The starting design is a nanobody of 119 residues directed at a lipoprotein SmpA/OmlA domain-containing protein from a Flammeovirgaceae bacterium. All structures here are computed, and every effect on binding is judged from those models rather than measured.

Target: MINHILLYKPNIDKLSTKTFILSIKFKYFAYLVVVLCSCYPTPKVQGFDQNQWEKDLVECNNYRTKQGAPLLINQKDVVLGSNQNEIISLLGSPTKQRLDKRNRKFFFYQLNCENTIELSIRFNAIGAAKEIMIVN

Starting nanobody: QVKLQESGGGLVQPGGSLRLSCASSVPISSLVGMGWYRQAPGKQRELVAGIYRSGSTSYADSVKGRFTISRDDAKNTVFLQMNSLTTEDTAVYYCNAHAFRDGGLNKYWGQGTQVTVSS

Structure prediction before any mutation:
């Protein structure tokens, strides 16, 4: 703990001030560690460039169709099993999301600026990616 | 609806500097990206600089090292600092934004601001 703070655990005696403060510091250290560890890990797709993926929607350089999506499909064993937040950490926000009549969750990623090709990711009932495919 | 308002254009001598501003009617953190395009008479509109949600930036080769794009999320404003201007930089400069709307990616444009570099 530390060791020094106002809003916490008032029922401890003055003899235990150092212990109380040390307990507070330990709780804040653990809280800080939990907050820092709340980031979702990014699936590691070899050769995938997240910046080029992001920019391609605007700059229309065909990165998503010619490099990005093929890398995801060819390395689908790295992508499948990821939860929705891990997919967002890799690919950013989807262009659209859909929940079908059987409560299956889909992410769709626009692959070209004409919006004629998409990447579809389907999630199972526990939120794990089960399918990744290109849809024309 | 995303509305964009440019300011800061004008007349400047070669070698001079200008700073363009683009205010957004929505939080710029909610946009896919913002940027600046320019169009000189008789030429196609071209990307000058872009800044994306991640903080990543892009620049046209002709402006690298001279122009800097930046953003201030608290002011909902994107800036283009233009240094070492030449007559080739004379154009109408347009602010642009991209946002997801209705299952697709929508583009929004400002009205444009004239930059004239002339001795």
């Amino acid at each position: 703990m530390i060791n020094h703070i106002l809003l916490y655990k008032p029922n401890i005696d003055k003899l235990s001030t150092k212990t109380f403060i040390l307990s507070i510091k330990f709780k804040y250290f653990a809280y800080l560690v939990v907050v820092l560890c709340s980031c979702y890990p990014t699936p590691k797709v070899q050769g995938f460039d997240q910046n080029q993926w992001e920019k391609d929607l605007v700059e229309c350089n065909n990165y998503r169709t010619k490099q990005g999506a093929p890398l995801l499909i060819n390395q689908k064993d790295v992508v499948l099993g990821s939860n929705q937040n891990e997919i967002i950490s890799l690919l950013g926000s989807p262009t659209k999301q859909r929940l079908d009549k059987r409560n299956r969750k889909f992410f769709f990623y626009q692959l070209n600026c004409e919006n004629t090709i998409e990447l579809s990711i389907r999630f199972n009932a526990i939120g794990a990616a089960k399918e990744i495919m290109i849809v024309n | 609806q995303v509305k964009l308002q440019e300011s800061g254009g004008g007349l400047v001598q070669p070698g001079g500097s200008l700073r363009l501003s683009c205010a957004s009617s929505v939080p710029i953190s909610s946009l896919v990206g913002m940027g600046w395009y320019r169009q000189a008479p008789g030429k196609q509109r071209e990307l000058v600089a872009g800044i994306y949600r991640s903080g990543s930036t892009s620049y046209a080769d002709s402006v690298k090292g001279r122009f800097t794009i930046s953003r201030d999320d608290a002011k909902n404003t994107v800036f283009l600092q233009m240094n070492s201007l030449t007559t080739e930089d004379t154009a109408v400069y347009y602010c642009n934004a991209h946002a997801f709307r209705d299952g697709g990616l929508n583009k929004y444009w400002g009205q444009g601001t004239q930059v004239t570099v002339s001795s």

Numbering runs sequentially along each chain, not by an antibody scheme. The nanobody sits against a helical stretch of the target, with CDR2 making the polar contacts. Its Tyr52 lies across the target's Glu54, Lys55, Val58 and Glu59 and hydrogen bonds to Glu59. The binder's Arg53 and Ser54 bond to target Glu54, with the arginine also reaching Ser93, while its Ser56, Thr57 and Ser58 gather around target Lys55. From CDR3, His98 rests on the target's Val58, Leu105 on its Leu57, and Phe100 on its Leu57, Pro94 and Thr95.

## Mutant 1: R53Y

For the R53Y mutant, the predicted interface with the target is weaker. In CDR2, Arg53 bonds to the target's Ser93 and, through the backbone, to its Glu54. Tyrosine keeps neither bond and only grazes Glu54, so in this setting the ring seems to offer little in exchange.

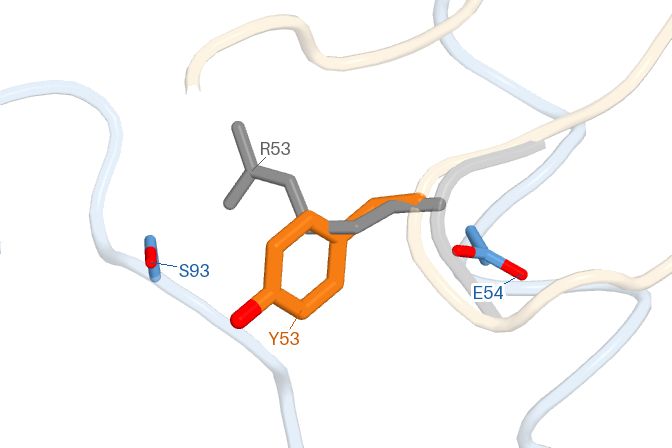
R53Y near target Glu54 and Ser93, with the old side chain gray, the new one orange and target residues blue. The close-ups each come from a single predicted structure, whose polar contacts are dashed; the description keeps to bonds found in a majority of the models.

## Mutant 2: L105V

Consider L105V: predicted affinity stays about level with the working design. The shorter branched side chain in CDR3 still rests against the target's Leu57, which apparently accepts either hydrophobic partner. Leucine stays.

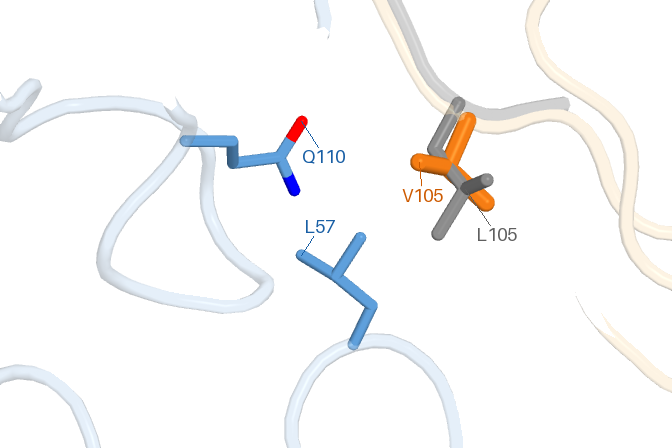
L105V beside target Leu57 and Gln110.

## Mutant 3: Y52T

Y52T is expected to make the binder far less potent, and the complex no longer settles into a reliable pose. Threonine is probably too short to replace a ring that spans the target's Glu54, Lys55, Val58 and Glu59 while placing a hydroxyl on Glu59.

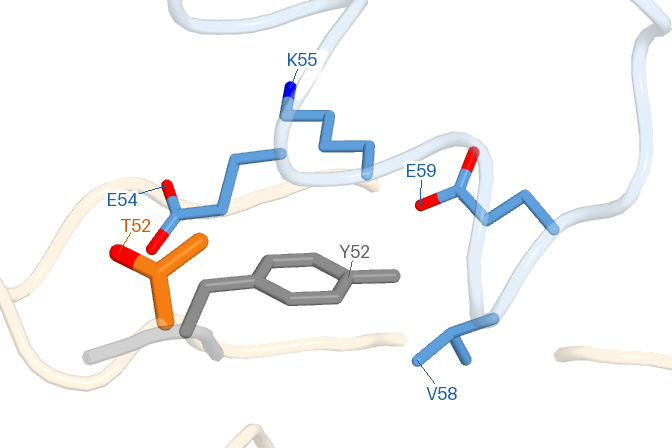
Y52T laid onto the earlier design's pose, with target Glu54, Lys55, Val58 and Glu59.

## Mutant 4: S54N

With S54N, the modelled binder holds on much more weakly than the working design. Asparagine finds the target's Asn51 and still touches its Glu54, but gives up both the backbone and side-chain bonds that serine makes to that glutamate. The binder's Tyr52 also comes off Glu54, and Arg53 loses its bonds, suggesting that the larger amide displaces the CDR2 turn.

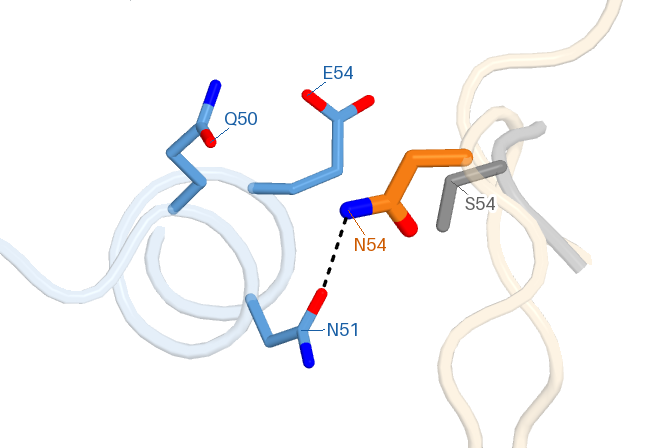
S54N with target Gln50, Asn51 and Glu54.

## Mutant 5: V32T

The prediction for V32T is a large loss, with no dependable pose. Val32 in CDR1 only brushes the target's Glu54 and Val58, so its contacts hardly explain this. Threonine has nearly the same shape, which hints that nonpolar character matters here.

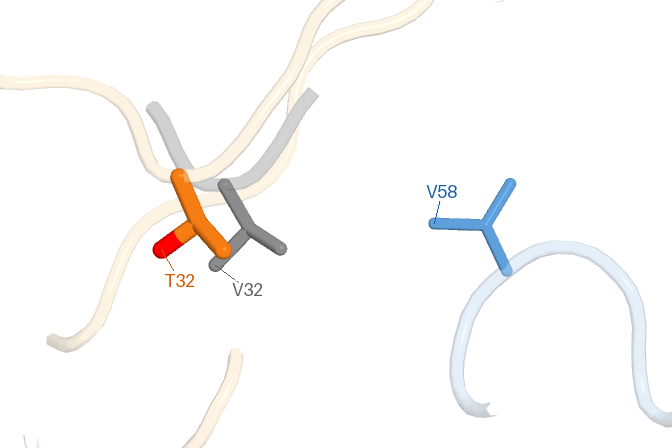
V32T near target Val58.

## Mutant 6: S58A

On making S58A, computed binding drops sharply. The CDR2 serine hydroxyl bonds to both Lys55 and Glu59 of the target, which a methyl group cannot do. The binder's Ser56 also lets go of Lys55, and Arg53 loses its backbone bond to target Glu54, as though the polar network depends on this hydroxyl. A new backbone bond from binder Gly103 to target Asn115 does not compensate.

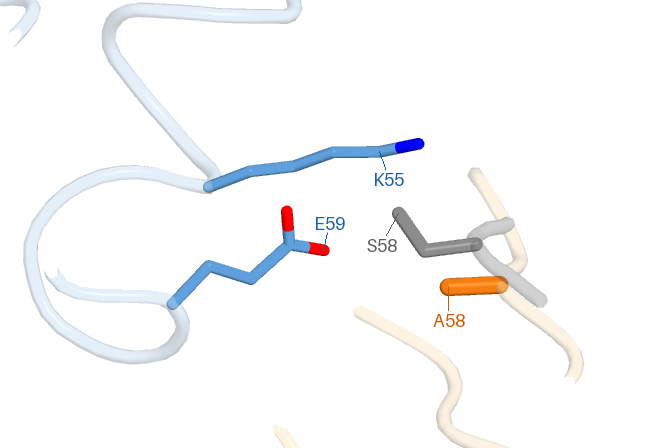
S58A with target Lys55 and Glu59.

## Mutant 7: V32A

For V32A, the modelled interface is far poorer, and the pose is again uncertain. Alanine remains nonpolar but is smaller than valine. Taken with threonine, this suggests that position 32 needs hydrophobic bulk, whether to face the target's Val58 or to support CDR1 itself.

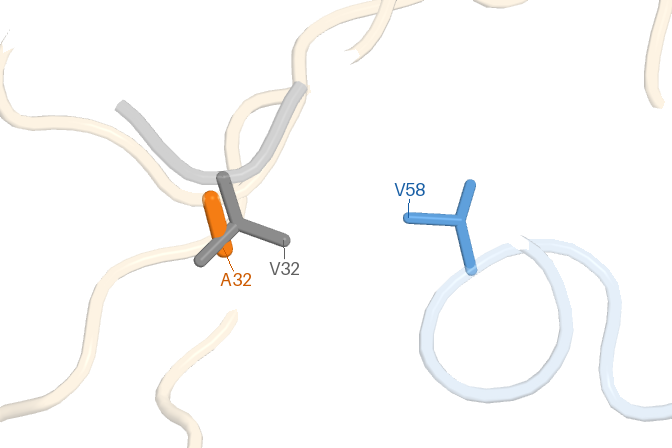
V32A near target Val58.

## Mutant 8: G33S

Take G33S, which raises predicted affinity. Gly33 in CDR1 has no consistent contact with the target, and serine only skims its Val58. That is too little to explain the gain, though replacing glycine may steady the backbone. Ser33 enters the working design.

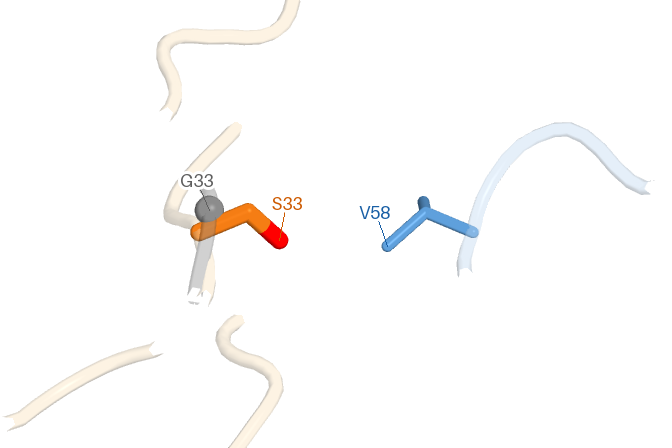
G33S near target Val58.

## Mutant 9: R53Y/H98N

R53Y/H98N is predicted to make the binder more potent. Tyr53 again forfeits arginine's bonds to the target's Glu54 and Ser93, while Asn98 in CDR3 takes over histidine's place on target Val58. The new contacts arise elsewhere: binder Ser56 bonds to target Asn51, the Gly103 backbone bonds to target Asn115, and Leu105 reaches target Val58.

The smaller residue at 98 may let CDR3 settle closer. But H98N is not tested alone, and R53Y by itself was tried before Ser33 was present, so the credit cannot be divided. Both edits carry forward.

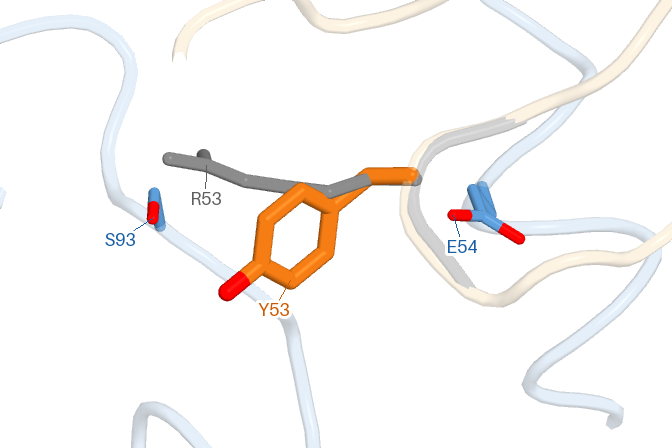
The R53Y edit with target Glu54 and Ser93.

## Mutant 10: V32Y

With V32Y, the model binds more strongly than the working design. Where valine only grazes the target's Val58, tyrosine packs against its Glu54, Leu57 and Val58 and hydrogen bonds to Arg64 and the Glu54 backbone. The binder's Tyr53 now lies against target Glu54, and framework Leu47 meets target Glu59. A large ring with a polar tip seems well matched to this hydrophobic patch and its polar rim, and Tyr32 is kept.

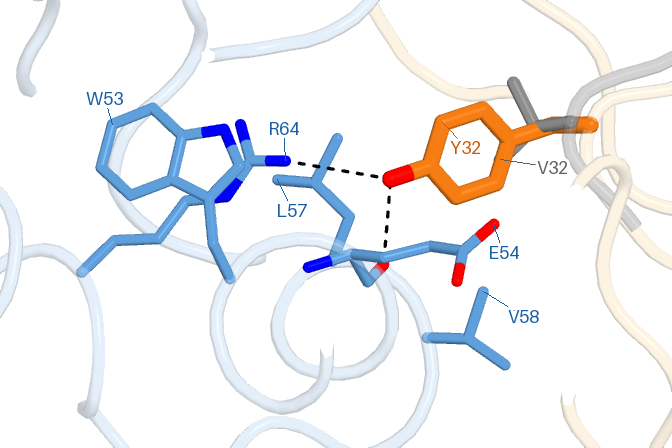
V32Y among target Trp53, Glu54, Leu57, Val58 and Arg64.

## Mutant 11: Y32E

The computed verdict on Y32E is a heavy loss. Glutamate might look like a partner for the target's Arg64, but it loses all of tyrosine's contacts and merely brushes target Ser93. Binder Tyr53 also slips off target Glu54. A carboxylate is probably unwelcome beside that glutamate and the nonpolar Leu57 and Val58.

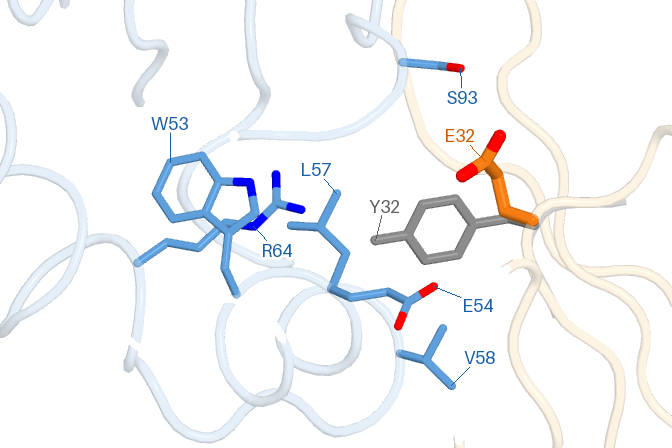
Y32E with target Trp53, Glu54, Leu57, Val58, Arg64 and Ser93.

## Mutant 12: Y32F/F100S

After Y32F/F100S, predicted binding falls steeply. Phe32 still covers the target's Glu54 and Val58, but lacks both hydroxyl bonds and no longer packs against Leu57. Ser100 keeps only a faint touch on target Thr95, where phenylalanine covered Leu57, Pro94 and Thr95. Binder Ser56 loses its bond to target Lys55 too. Either edit could be costly, and the pair does not separate them.

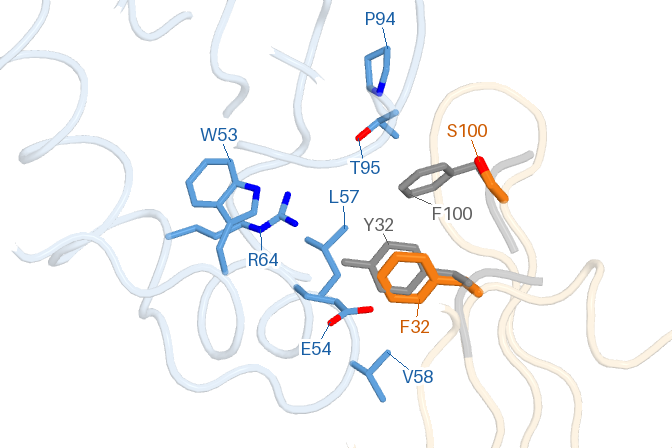
Y32F/F100S with target Trp53, Glu54, Leu57, Val58, Arg64, Pro94 and Thr95.

## Mutant 13: G103W

For G103W, the interface is predicted to be weaker. The backbone bond from this CDR3 position to the target's Asn115 survives, so the contacts do not account for the loss. The indole gains no steady contact, and the loop may prefer glycine's flexibility.

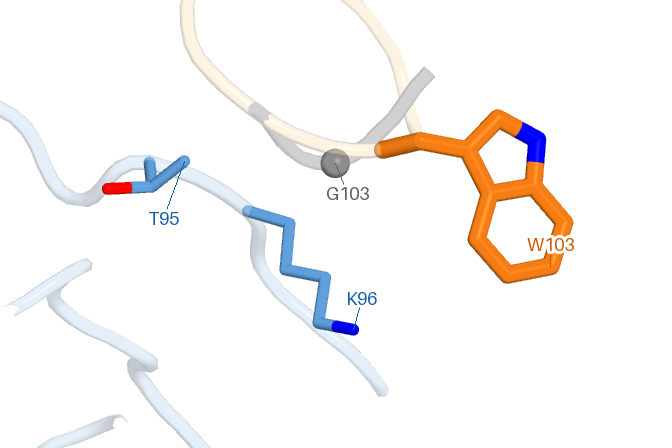
G103W near target Thr95 and Lys96.

## Mutant 14: Y53S

Consider Y53S, which leaves modelled affinity essentially unchanged. Serine only skims the target's Glu54, where tyrosine packs against it. The ring therefore appears to contribute little in the working design, although Tyr53 is retained.

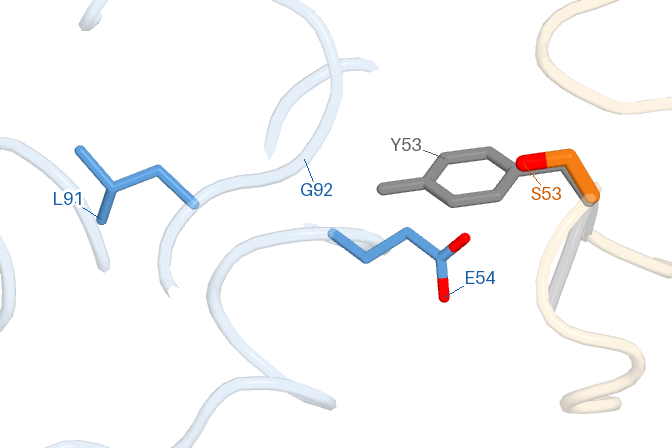
Y53S with target Glu54, Leu91 and Gly92.

## Mutant 15: Y32D/Y52V

Y32D/Y52V is expected to leave the binder far less potent, and no trustworthy pose emerges. Both tyrosines that cover the target's Glu54 and Val58 are removed, along with their bonds to its Arg64 and Glu59. The individual costs are unknown, but the result agrees with the losses from an acid at 32 and a short branched residue at 52.

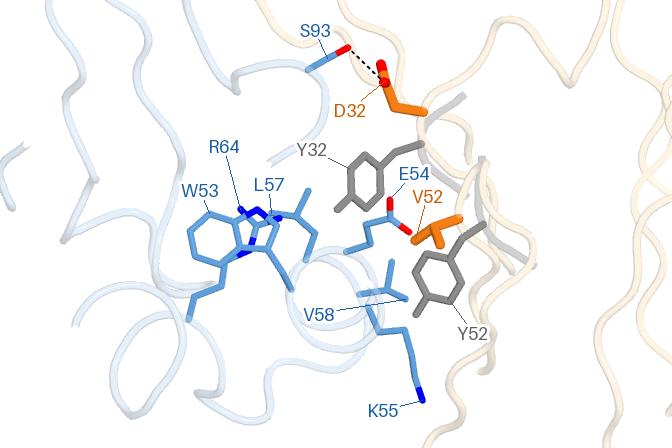
Y32D/Y52V with target Trp53, Glu54, Lys55, Leu57, Val58, Arg64 and Ser93.

## Mutant 16: G104L

With G104L, the computed complex is weaker than the working design. Gly104 in CDR3 lies close to the target's Thr95, Gln110 and Asn115, whereas leucine only grazes Asn115. Its neighbours lose their backbone bonds, Gly103 to target Asn115 and Leu105 to target Gln110, and binder Ser56 releases target Asn51. The added bulk probably shifts the loop away.

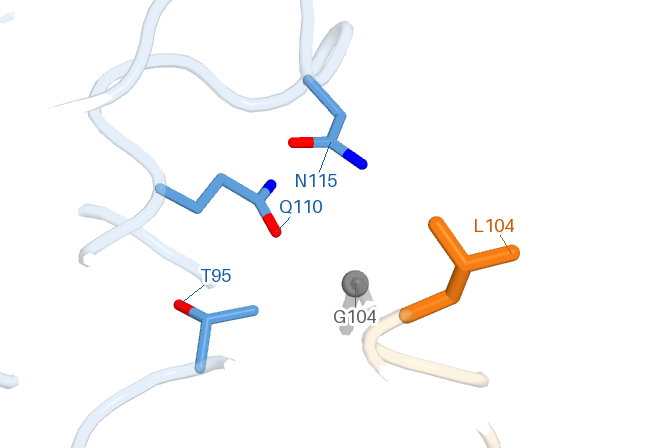
G104L with target Thr95, Gln110 and Asn115.

## The resulting design

The best design overall is mutant 10, carrying V32Y/G33S/R53Y/H98N. It is predicted to bind far better than the starting nanobody, and its interface is modelled with confidence.

Final nanobody: QVKLQESGGGLVQPGGSLRLSCASSVPISSLYSMGWYRQAPGKQRELVAGIYYSGSTSYADSVKGRFTISRDDAKNTVFLQMNSLTTEDTAVYYCNANAFRDGGLNKYWGQGTQVTVSS

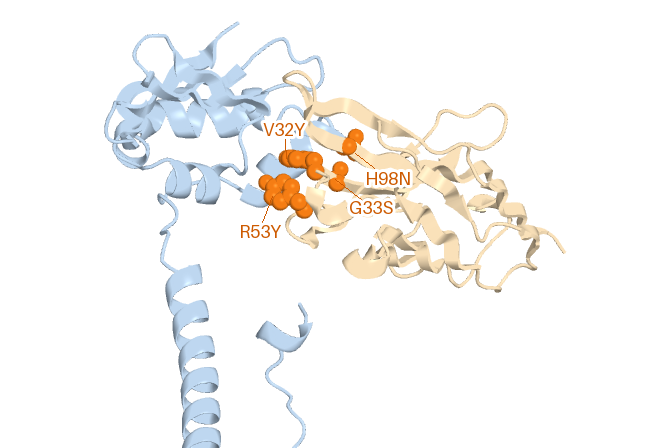
The whole final complex, with the target pale blue, the binder pale orange and side chains that differ from the start as orange spheres.

## What this target wants

The predictions favor tyrosines at binder positions 32 and 52, covering the target helix around Glu54 and Val58 and reaching Arg64 and Glu59 with their hydroxyls. They also favor small hydroxyl side chains in CDR2: Ser54 for target Glu54, and Ser58 for target Lys55 and Glu59, with binder Ser56 and the Thr57 backbone completing the network.

In CDR3, the models place Phe100 over the target's Leu57, Pro94 and Thr95, though it is never changed alone, and prefer glycines at 103 and 104, where the loop backbone meets target Asn115 and Gln110. Serine is favored over glycine at binder position 33, and Asn98 is supported only in company with Tyr53. There is some latitude at 105, where valine matches leucine, and at 53, where serine matches tyrosine once the other edits are present.

The predictions argue against small or acidic residues at binder position 32, a short side chain at 52, a larger amide at 54, removal of the hydroxyl at 58, and bulk at 103 or 104.